# Single and paired changes to a minibinder against a response regulator receiver domain

A phenylalanine sits in the middle of the site, among the aromatic and acidic side chains of one helix and near a proline-containing stretch. It belongs to the target, a bacterial response regulator receiver domain-containing protein. The starting design was a helical minibinder of 73 residues. Every structure and binding outcome described here was computed, and none came from an experiment.

Target sequence: MDRTPLILLAERDPYAADFTEHFLRTEGYEVNRVLSAEDALTSAAENPPDVVVVDLLISGANGQRLCSQLLERTRAAVIAISSLASAEAAYSVGAAAFLQKPIEPLELVTEVQKMLNPDAPYPEGKQP

Starting binder sequence: SPERRREFEEAVEEAYEFFVDMAREAGGYDLAEDPQARIYIRLLIRYLIRRYGEDDDEYEPIVERILDEVRRQ

Predicted starting complex, target first:
């Protein structure tokens, strides 16, 4: 509540990463950005995130393993993103949500808000 | 409201700067003609219009302004 939520963005495509970081920062979140599964695990250990956004293809087929490792090692909820139309792989490893690229900003922001405030009313009203 | 309108206008200007900076860093690549960049411009502007509750008729003029500014880089 009193601190800025930290989002870890694990995305290798530079256009997608720049775009996603931009609108997350517009919403007032802090963003740590990594290009590999190894850096995602290192960054999460050094600066524990509140939410992780993971491209399932960040290291070829290793995105599902990365999701599992992040869920074991952090308290963060994981949102999986992909250019491929398959939610089943994401949910099988415990992702809380799945979004197909290119990401609709409102959809991602909505999922992030749900994970930061799981009991909050939806849609968002003005809060003090 | 006047405050909400100012916030929207500031956010739109930040979006202009973001895409212009991206175009400058593209090293001569024509970002205004890149299909993926055009999709991202449209997604961001639609999001801003909805986030700030502005009229949908502002969408195309803002997108075209951004594309024109990007093209000049």
């Amino acid at each position: 509540m009193d601190r800025t939520p930290l989002i870890l963005l694990a995305e290798r495509d530079p256009y997608a990463a720049d775009f996603t970081e931009h609108f997350l920062r517009t919403e007032g979140y802090e963003v740590n950005r990594v290009l590999s599964a190894e850096d995602a695990l290192t960054s999460a250990a050094e600066n524990p995130p509140d939410v992780v956004v993971v491209d399932l293809l960040i290291s070829g087929a290793n995105g599902q393993r990365l999701c599992s490792q992040l869920l074991e090692r952090t308290r963060a909820a994981v949102i999986a993103i992909s250019s491929l139309a398959s939610a089943e792989a994401a949910y099988s490893v415990g992702a809380a949500a799945f979004l197909q690229k290119p990401i609709e900003p409102l959809e991602l922001v909505t999922e992030v808000q749900k994970m930061l405030n799981p009991d909050a009313p939806y849609p968002e009203g003005k809060q003090p | 409201s006047p405050e909400r309108r100012r916030e929207f206008e500031e956010a739109v200007e930040e979006a202009y700067e973001f895409f212009v900076d991206m175009a400058r860093e593209a090293g001569g690549y024509d970002l205004a003609e890149d299909p993926q960049a055009r999709i991202y411009i449209r997604l961001l502007i639609r999001y801003l219009i909805r986030r700030y509750g502005e009229d949908d008729d502002e969408y195309e003029p803002i997108v075209e302004r951004i594309l024109d500014e990007v093209r000049r880089q």

Each round changed the best design so far and was compared with it.

## 1. Phe18 to Thr

The change of Phe18 to Thr seemed to leave predicted affinity lower. The ring of Phe18, on the binder's first helix, had rested against target Asp18, Phe19 and His22. Threonine probably could not span that surface. The variant had no reliable placement on the target and was dropped.

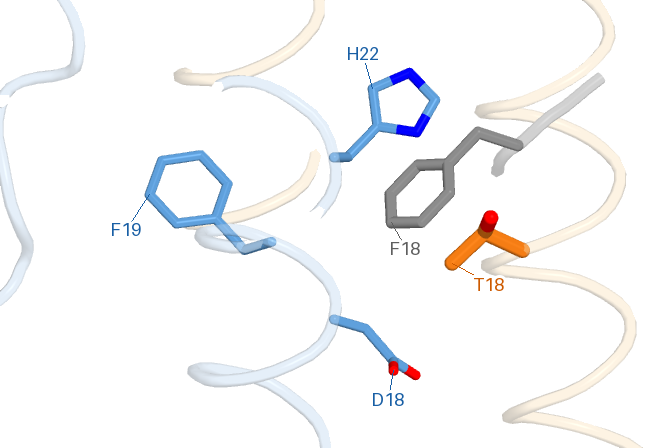
Phe18 to Thr beside target Asp18, Phe19 and His22, with the old side chain gray, the new one orange and target residues blue. Only one of the repeated predictions is pictured each time, with dashes for its possible hydrogen bonds; a bond that most other predictions lack is treated as absent in the text.

## 2. Phe18 to Gln

Under Phe18 to Gln, modelled binding was much worse, and the binder's position was uncertain. Glutamine is longer than threonine, but its flexible chain and polar amide were presumably poor partners for the rings of target Phe19 and His22.

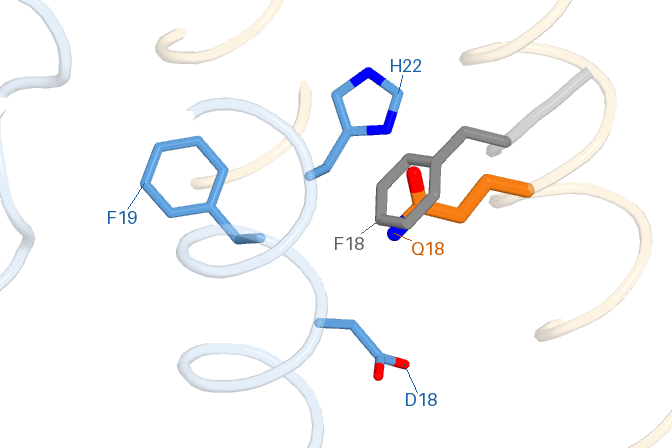
Phe18 to Gln beside target Asp18, Phe19 and His22.

## 3. Phe18 to His

Phe18 to His rendered the binder less potent in the prediction, again without a dependable bound structure. Histidine retains a flat ring, but a smaller and more polar one, which suggested that aromatic character alone was not enough.

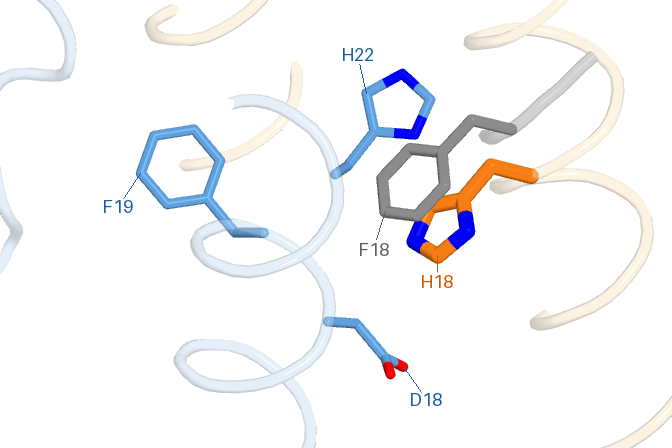
Phe18 to His near target Asp18, Phe19 and His22.

## 4. Phe18 to Ser

With Phe18 changed to Ser, binding was predicted to be poorer, and the complex could not be modelled with confidence. Serine offers almost no nonpolar surface and probably left the target's rings uncovered. Phe18 was retained.

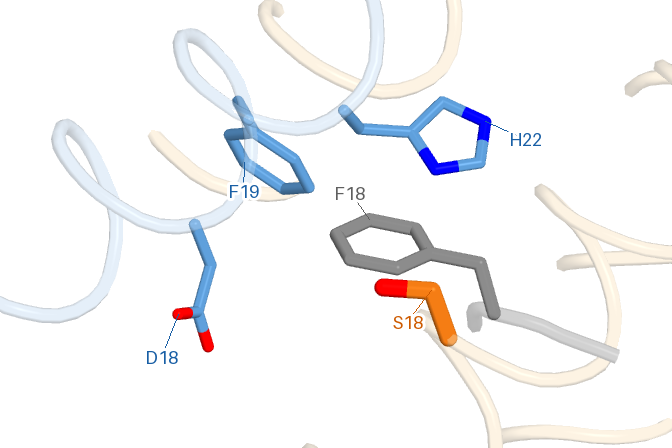
Phe18 to Ser with target Asp18, Phe19 and His22.

## 5. Tyr40 to Glu

When Tyr40 was changed to Glu, computed binding fell sharply. Tyr40, on the binder's second helix, had lain against target Tyr15, Ala16 and Phe19. Glutamate put a long, charged side chain there, but with no trustworthy structure the cause of the loss remained open. Tyr40 stayed.

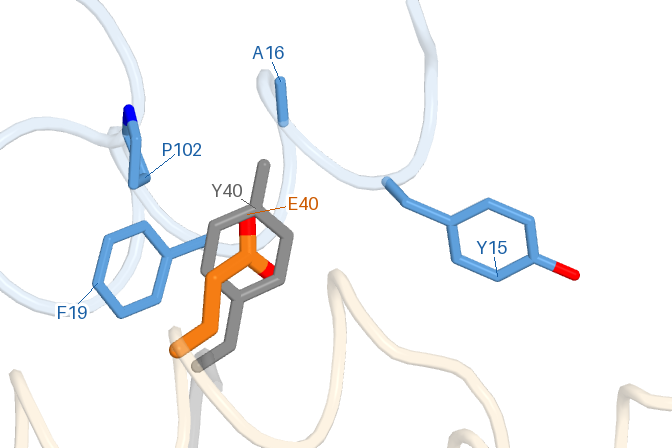
Tyr40 to Glu beside target Tyr15, Ala16, Phe19 and Pro102.

## 6. Tyr47 to Gln

The Tyr47 to Gln variant was expected to bind far more weakly than the best design so far. Tyr47, further along the second helix, had contacted target Phe23, Glu27, Pro105 and Leu106 and hydrogen-bonded to Glu27. Glutamine can form hydrogen bonds but lacks the broad ring, which may explain why the variant found no clear binding position. It was set aside.

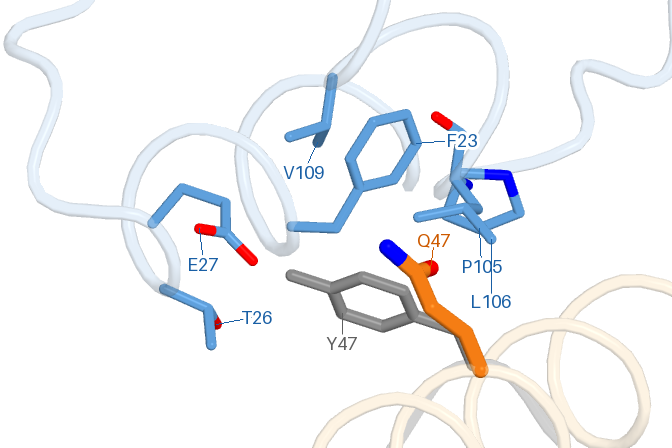
Tyr47 to Gln, laid onto the earlier design's pose, with target Phe23, Thr26, Glu27, Pro105, Leu106 and Val109.

## 7. Ile39 to Leu and Arg50 to Val

Together, Ile39 to Leu and Arg50 to Val appeared to leave predicted affinity higher. Both lie on the second helix. Leu39 kept the contact with target Pro102, while Val50 met target Leu106, where arginine had made no lasting contact. Elsewhere, binder Gln36 lost its hydrogen bond to target Asp13, and binder Leu43 lost contact with Pro102.

The new nonpolar pairing may have helped, but neither change was tested alone. Both were carried forward.

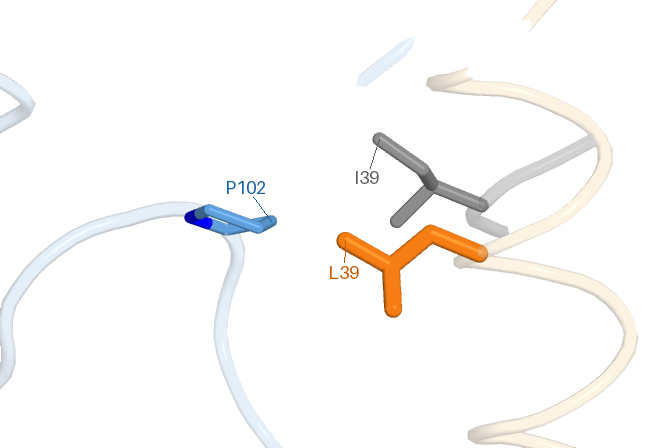
Ile39 to Leu beside target Pro102.

## 8. Tyr47 to Leu

Under Tyr47 to Leu, predicted binding was much worse, with no reliable placement. The tyrosine had by now also reached target Thr26. Leucine is nonpolar but shorter, and cannot hydrogen-bond to target Glu27. Taken with round 6, this suggested that the position needed both ring and hydroxyl, so Tyr47 remained.

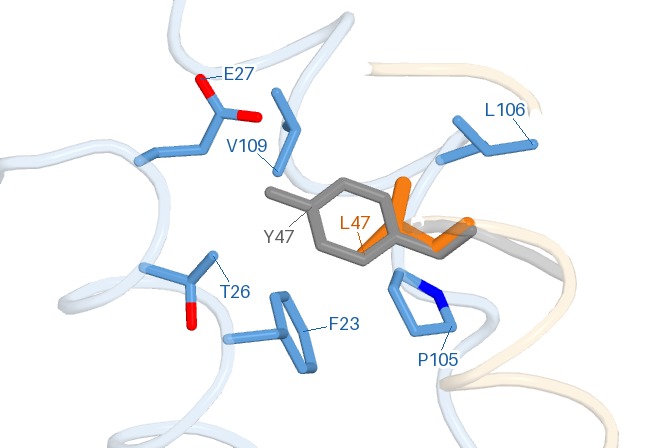
Tyr47 to Leu, laid onto the earlier design's pose, with target Phe23, Thr26, Glu27, Pro105, Leu106 and Val109.

## 9. Asp34 to Ser and Leu43 to His

Asp34 to Ser with Leu43 to His rendered the binder far less potent in the model and left its position unresolved. Asp34, in a binder loop, had no persistent target contact. Leu43, on the second helix, had only grazed target Phe19, Ile103, Glu104 and Pro105. Histidine may have crowded that space, although the loop change could also have been responsible. Neither was kept.

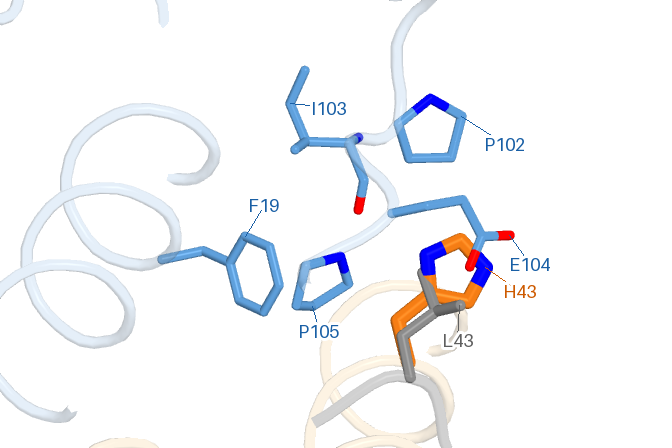
Leu43 to His beside target Phe19, Pro102, Ile103, Glu104 and Pro105.

## 10. Leu43 to Trp

With Leu43 changed to Trp, binding was expected to be poorer. The large indole made fuller contact than leucine, lying along target Pro102, Ile103, Glu104 and Pro105. However, binder Leu39 lost Pro102, and binder Tyr47 no longer lay against target Glu27. The added bulk probably displaced useful neighbours, and the change was discarded.

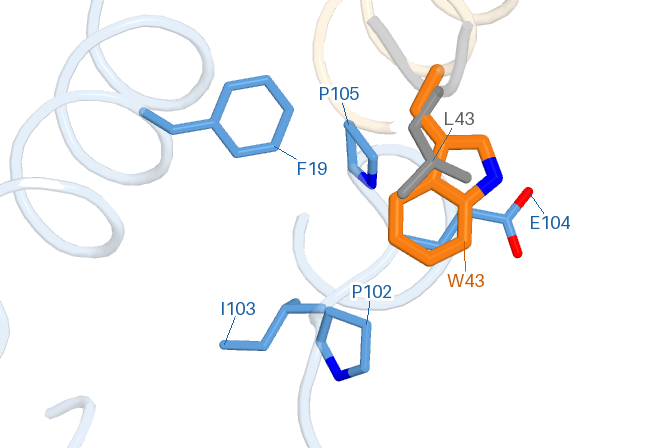
Leu43 to Trp with target Phe19, Pro102, Ile103, Glu104 and Pro105.

## 11. Tyr52 to His

When Tyr52 was changed to His, predicted binding dropped steeply and the bound arrangement became uncertain. Tyr52, on the second helix, had only brushed target Thr26 and Gln127. Such light contacts did not explain the loss, though the tyrosine may have supported the binder's own fold. It was retained.

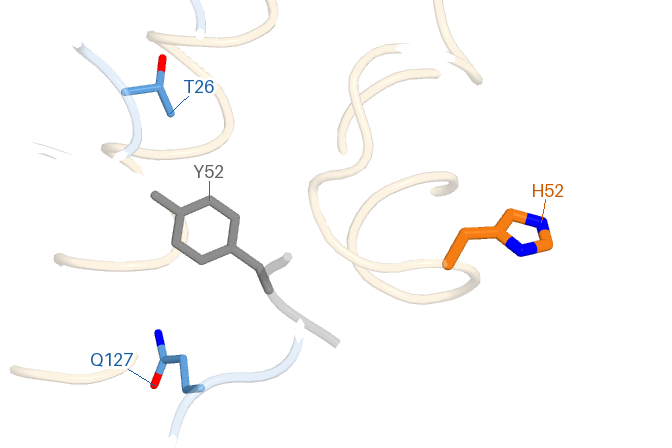
Tyr52 to His, laid onto the earlier design's pose, with target Thr26 and Gln127.

## 12. Arg4 to Tyr and Leu48 to Ile

The variant with Arg4 to Tyr and Leu48 to Ile was predicted to bind much more weakly, and could not be placed reliably. Arg4, on the first helix, had made no regular target contact, and Leu48, on the second, had scarcely reached target Thr26. The contacts offered no explanation. Isoleucine's branching near the backbone might have disturbed the helix, but the changes were not separated, and both were dropped.

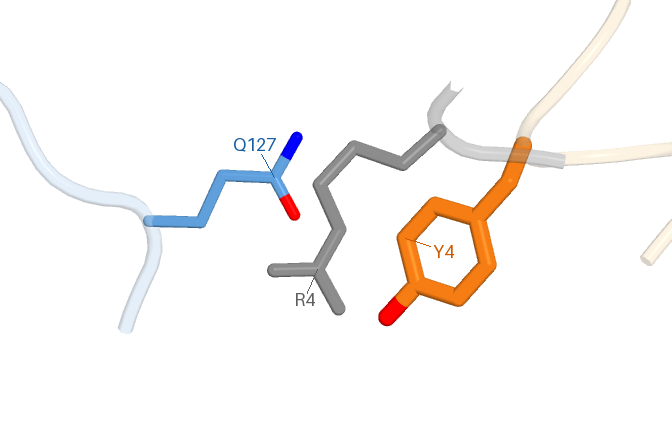
Arg4 to Tyr, laid onto the earlier design's pose, with target Gln127.

## 13. Tyr40 to Asp

Tyr40 to Asp seemed to leave computed affinity higher. Aspartate preserved the tyrosine's contacts with target Tyr15 and Phe19 and added a hydrogen bond to Tyr15. Binder Phe19 and Leu44 also came to rest against the target's Phe19.

The shorter side chain may have let the binder settle closer. Glutamate had fared badly in round 5, though in an earlier design, so length and geometry probably mattered more than charge alone. Asp40 was carried forward.

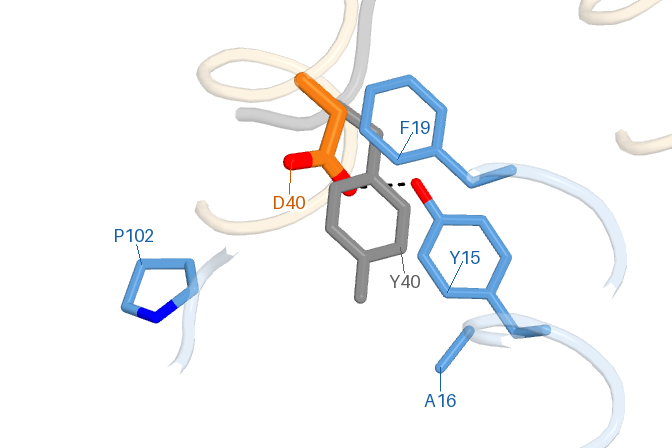
Tyr40 to Asp beside target Tyr15, Ala16, Phe19 and Pro102.

## 14. Glu7 to Asp and Leu48 to Lys

Under Glu7 to Asp and Leu48 to Lys, modelled binding was far worse, without a credible bound structure. Glu7, on the first helix, had no stable target contact, and Leu48 had only skimmed target Thr26. As in round 12, losing Leu48 might have unsettled the binder itself, but the accompanying change prevented attribution. Both were discarded.

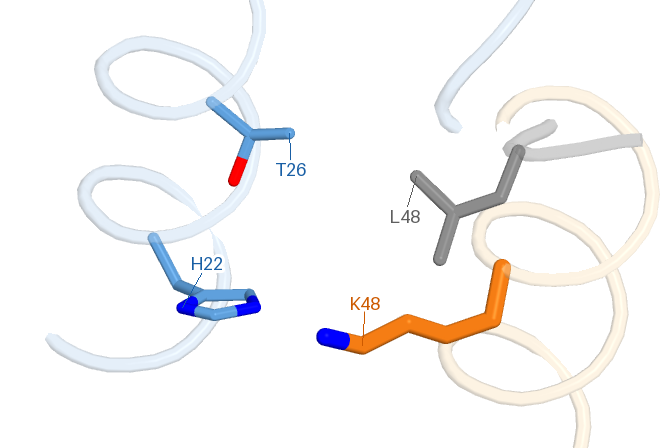
Leu48 to Lys near target His22 and Thr26.

## 15. Phe18 to Met

Phe18 to Met rendered the binder much less potent in the prediction. Methionine still reached target Phe19 and His22 but lost Asp18. Since a flexible nonpolar chain did not substitute either, the position probably depended on a broad, rigid, nonpolar ring. Phe18 stayed.

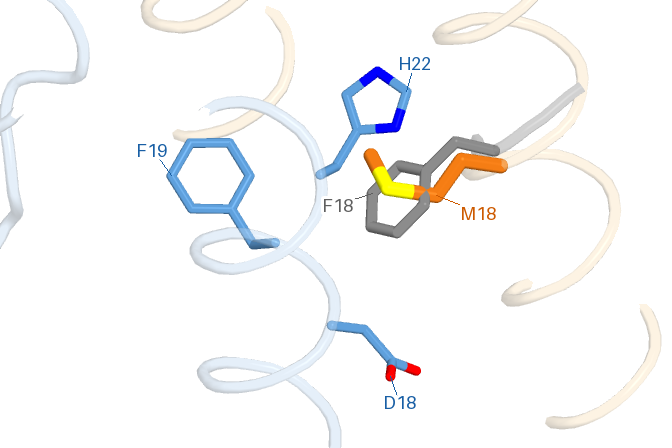
Phe18 to Met beside target Asp18, Phe19 and His22.

## 16. Leu43 to Ser

With Leu43 changed to Ser, binding was predicted to be better. Leucine had by then been resting against target Glu104 and Pro105, whereas serine only lightly touched Phe19, Ile103 and Pro105. The reduced contact did not itself explain the gain. Together with the tryptophan result, it suggested that less bulk here let neighbouring side chains fit better. Ser43 was kept.

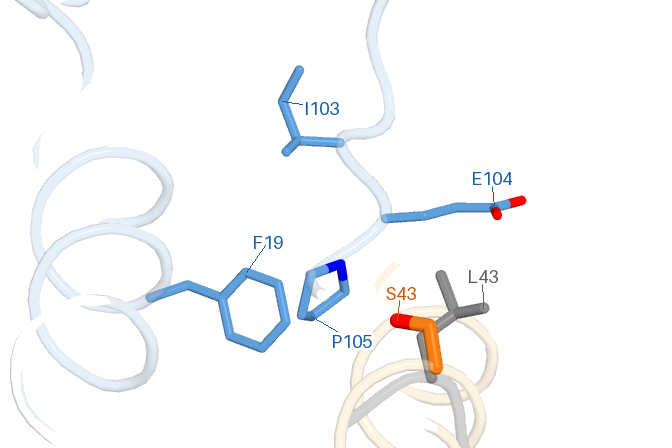
Leu43 to Ser with target Phe19, Ile103, Glu104 and Pro105.

## The final design and what the target favors

The best design overall came from round 16 and carried Ile39 to Leu, Tyr40 to Asp, Leu43 to Ser and Arg50 to Val. It was predicted to bind far better than the starting design, with a confidently modelled interface.

Final binder sequence: SPERRREFEEAVEEAYEFFVDMAREAGGYDLAEDPQARLDIRSLIRYLIVRYGEDDDEYEPIVERILDEVRRQ

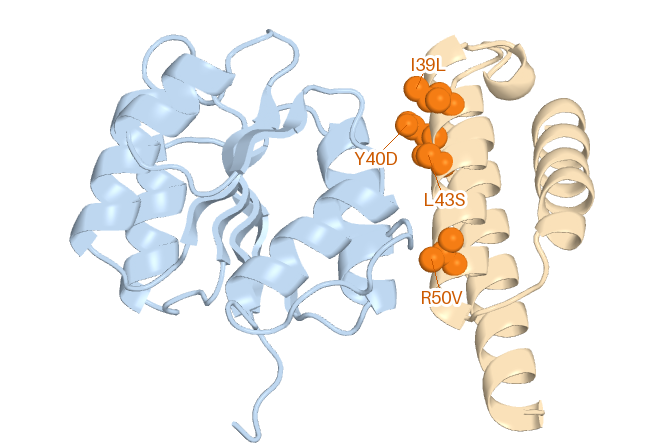
The final complex, with the target pale blue, the binder pale orange and side chains that differ from the start as orange spheres.

The predictions favored nonpolar cover around target Phe19 and His22, led by phenylalanine at binder position 18 and joined by binder Phe19 and Leu44. They favored tyrosine at binder position 47, bridging target Phe23, Thr26, Pro105, Leu106 and Val109 while hydrogen-bonding to Glu27, which also formed a salt bridge with binder Arg51. Target Tyr15 suited a short hydrogen-bonding aspartate at binder position 40, with binder Met22 alongside. Binder Leu39 and Val50, favored as a pair, supplied aliphatic contacts to target Pro102 and Leu106, and binder position 43 did best with a small serine.

The predictions argued against replacing the binder's rings at 18 and 47, against glutamate at 40 and against added bulk at 43. They also favored leaving binder Tyr52 and, less certainly, Leu48 in place, although both touched the target only lightly.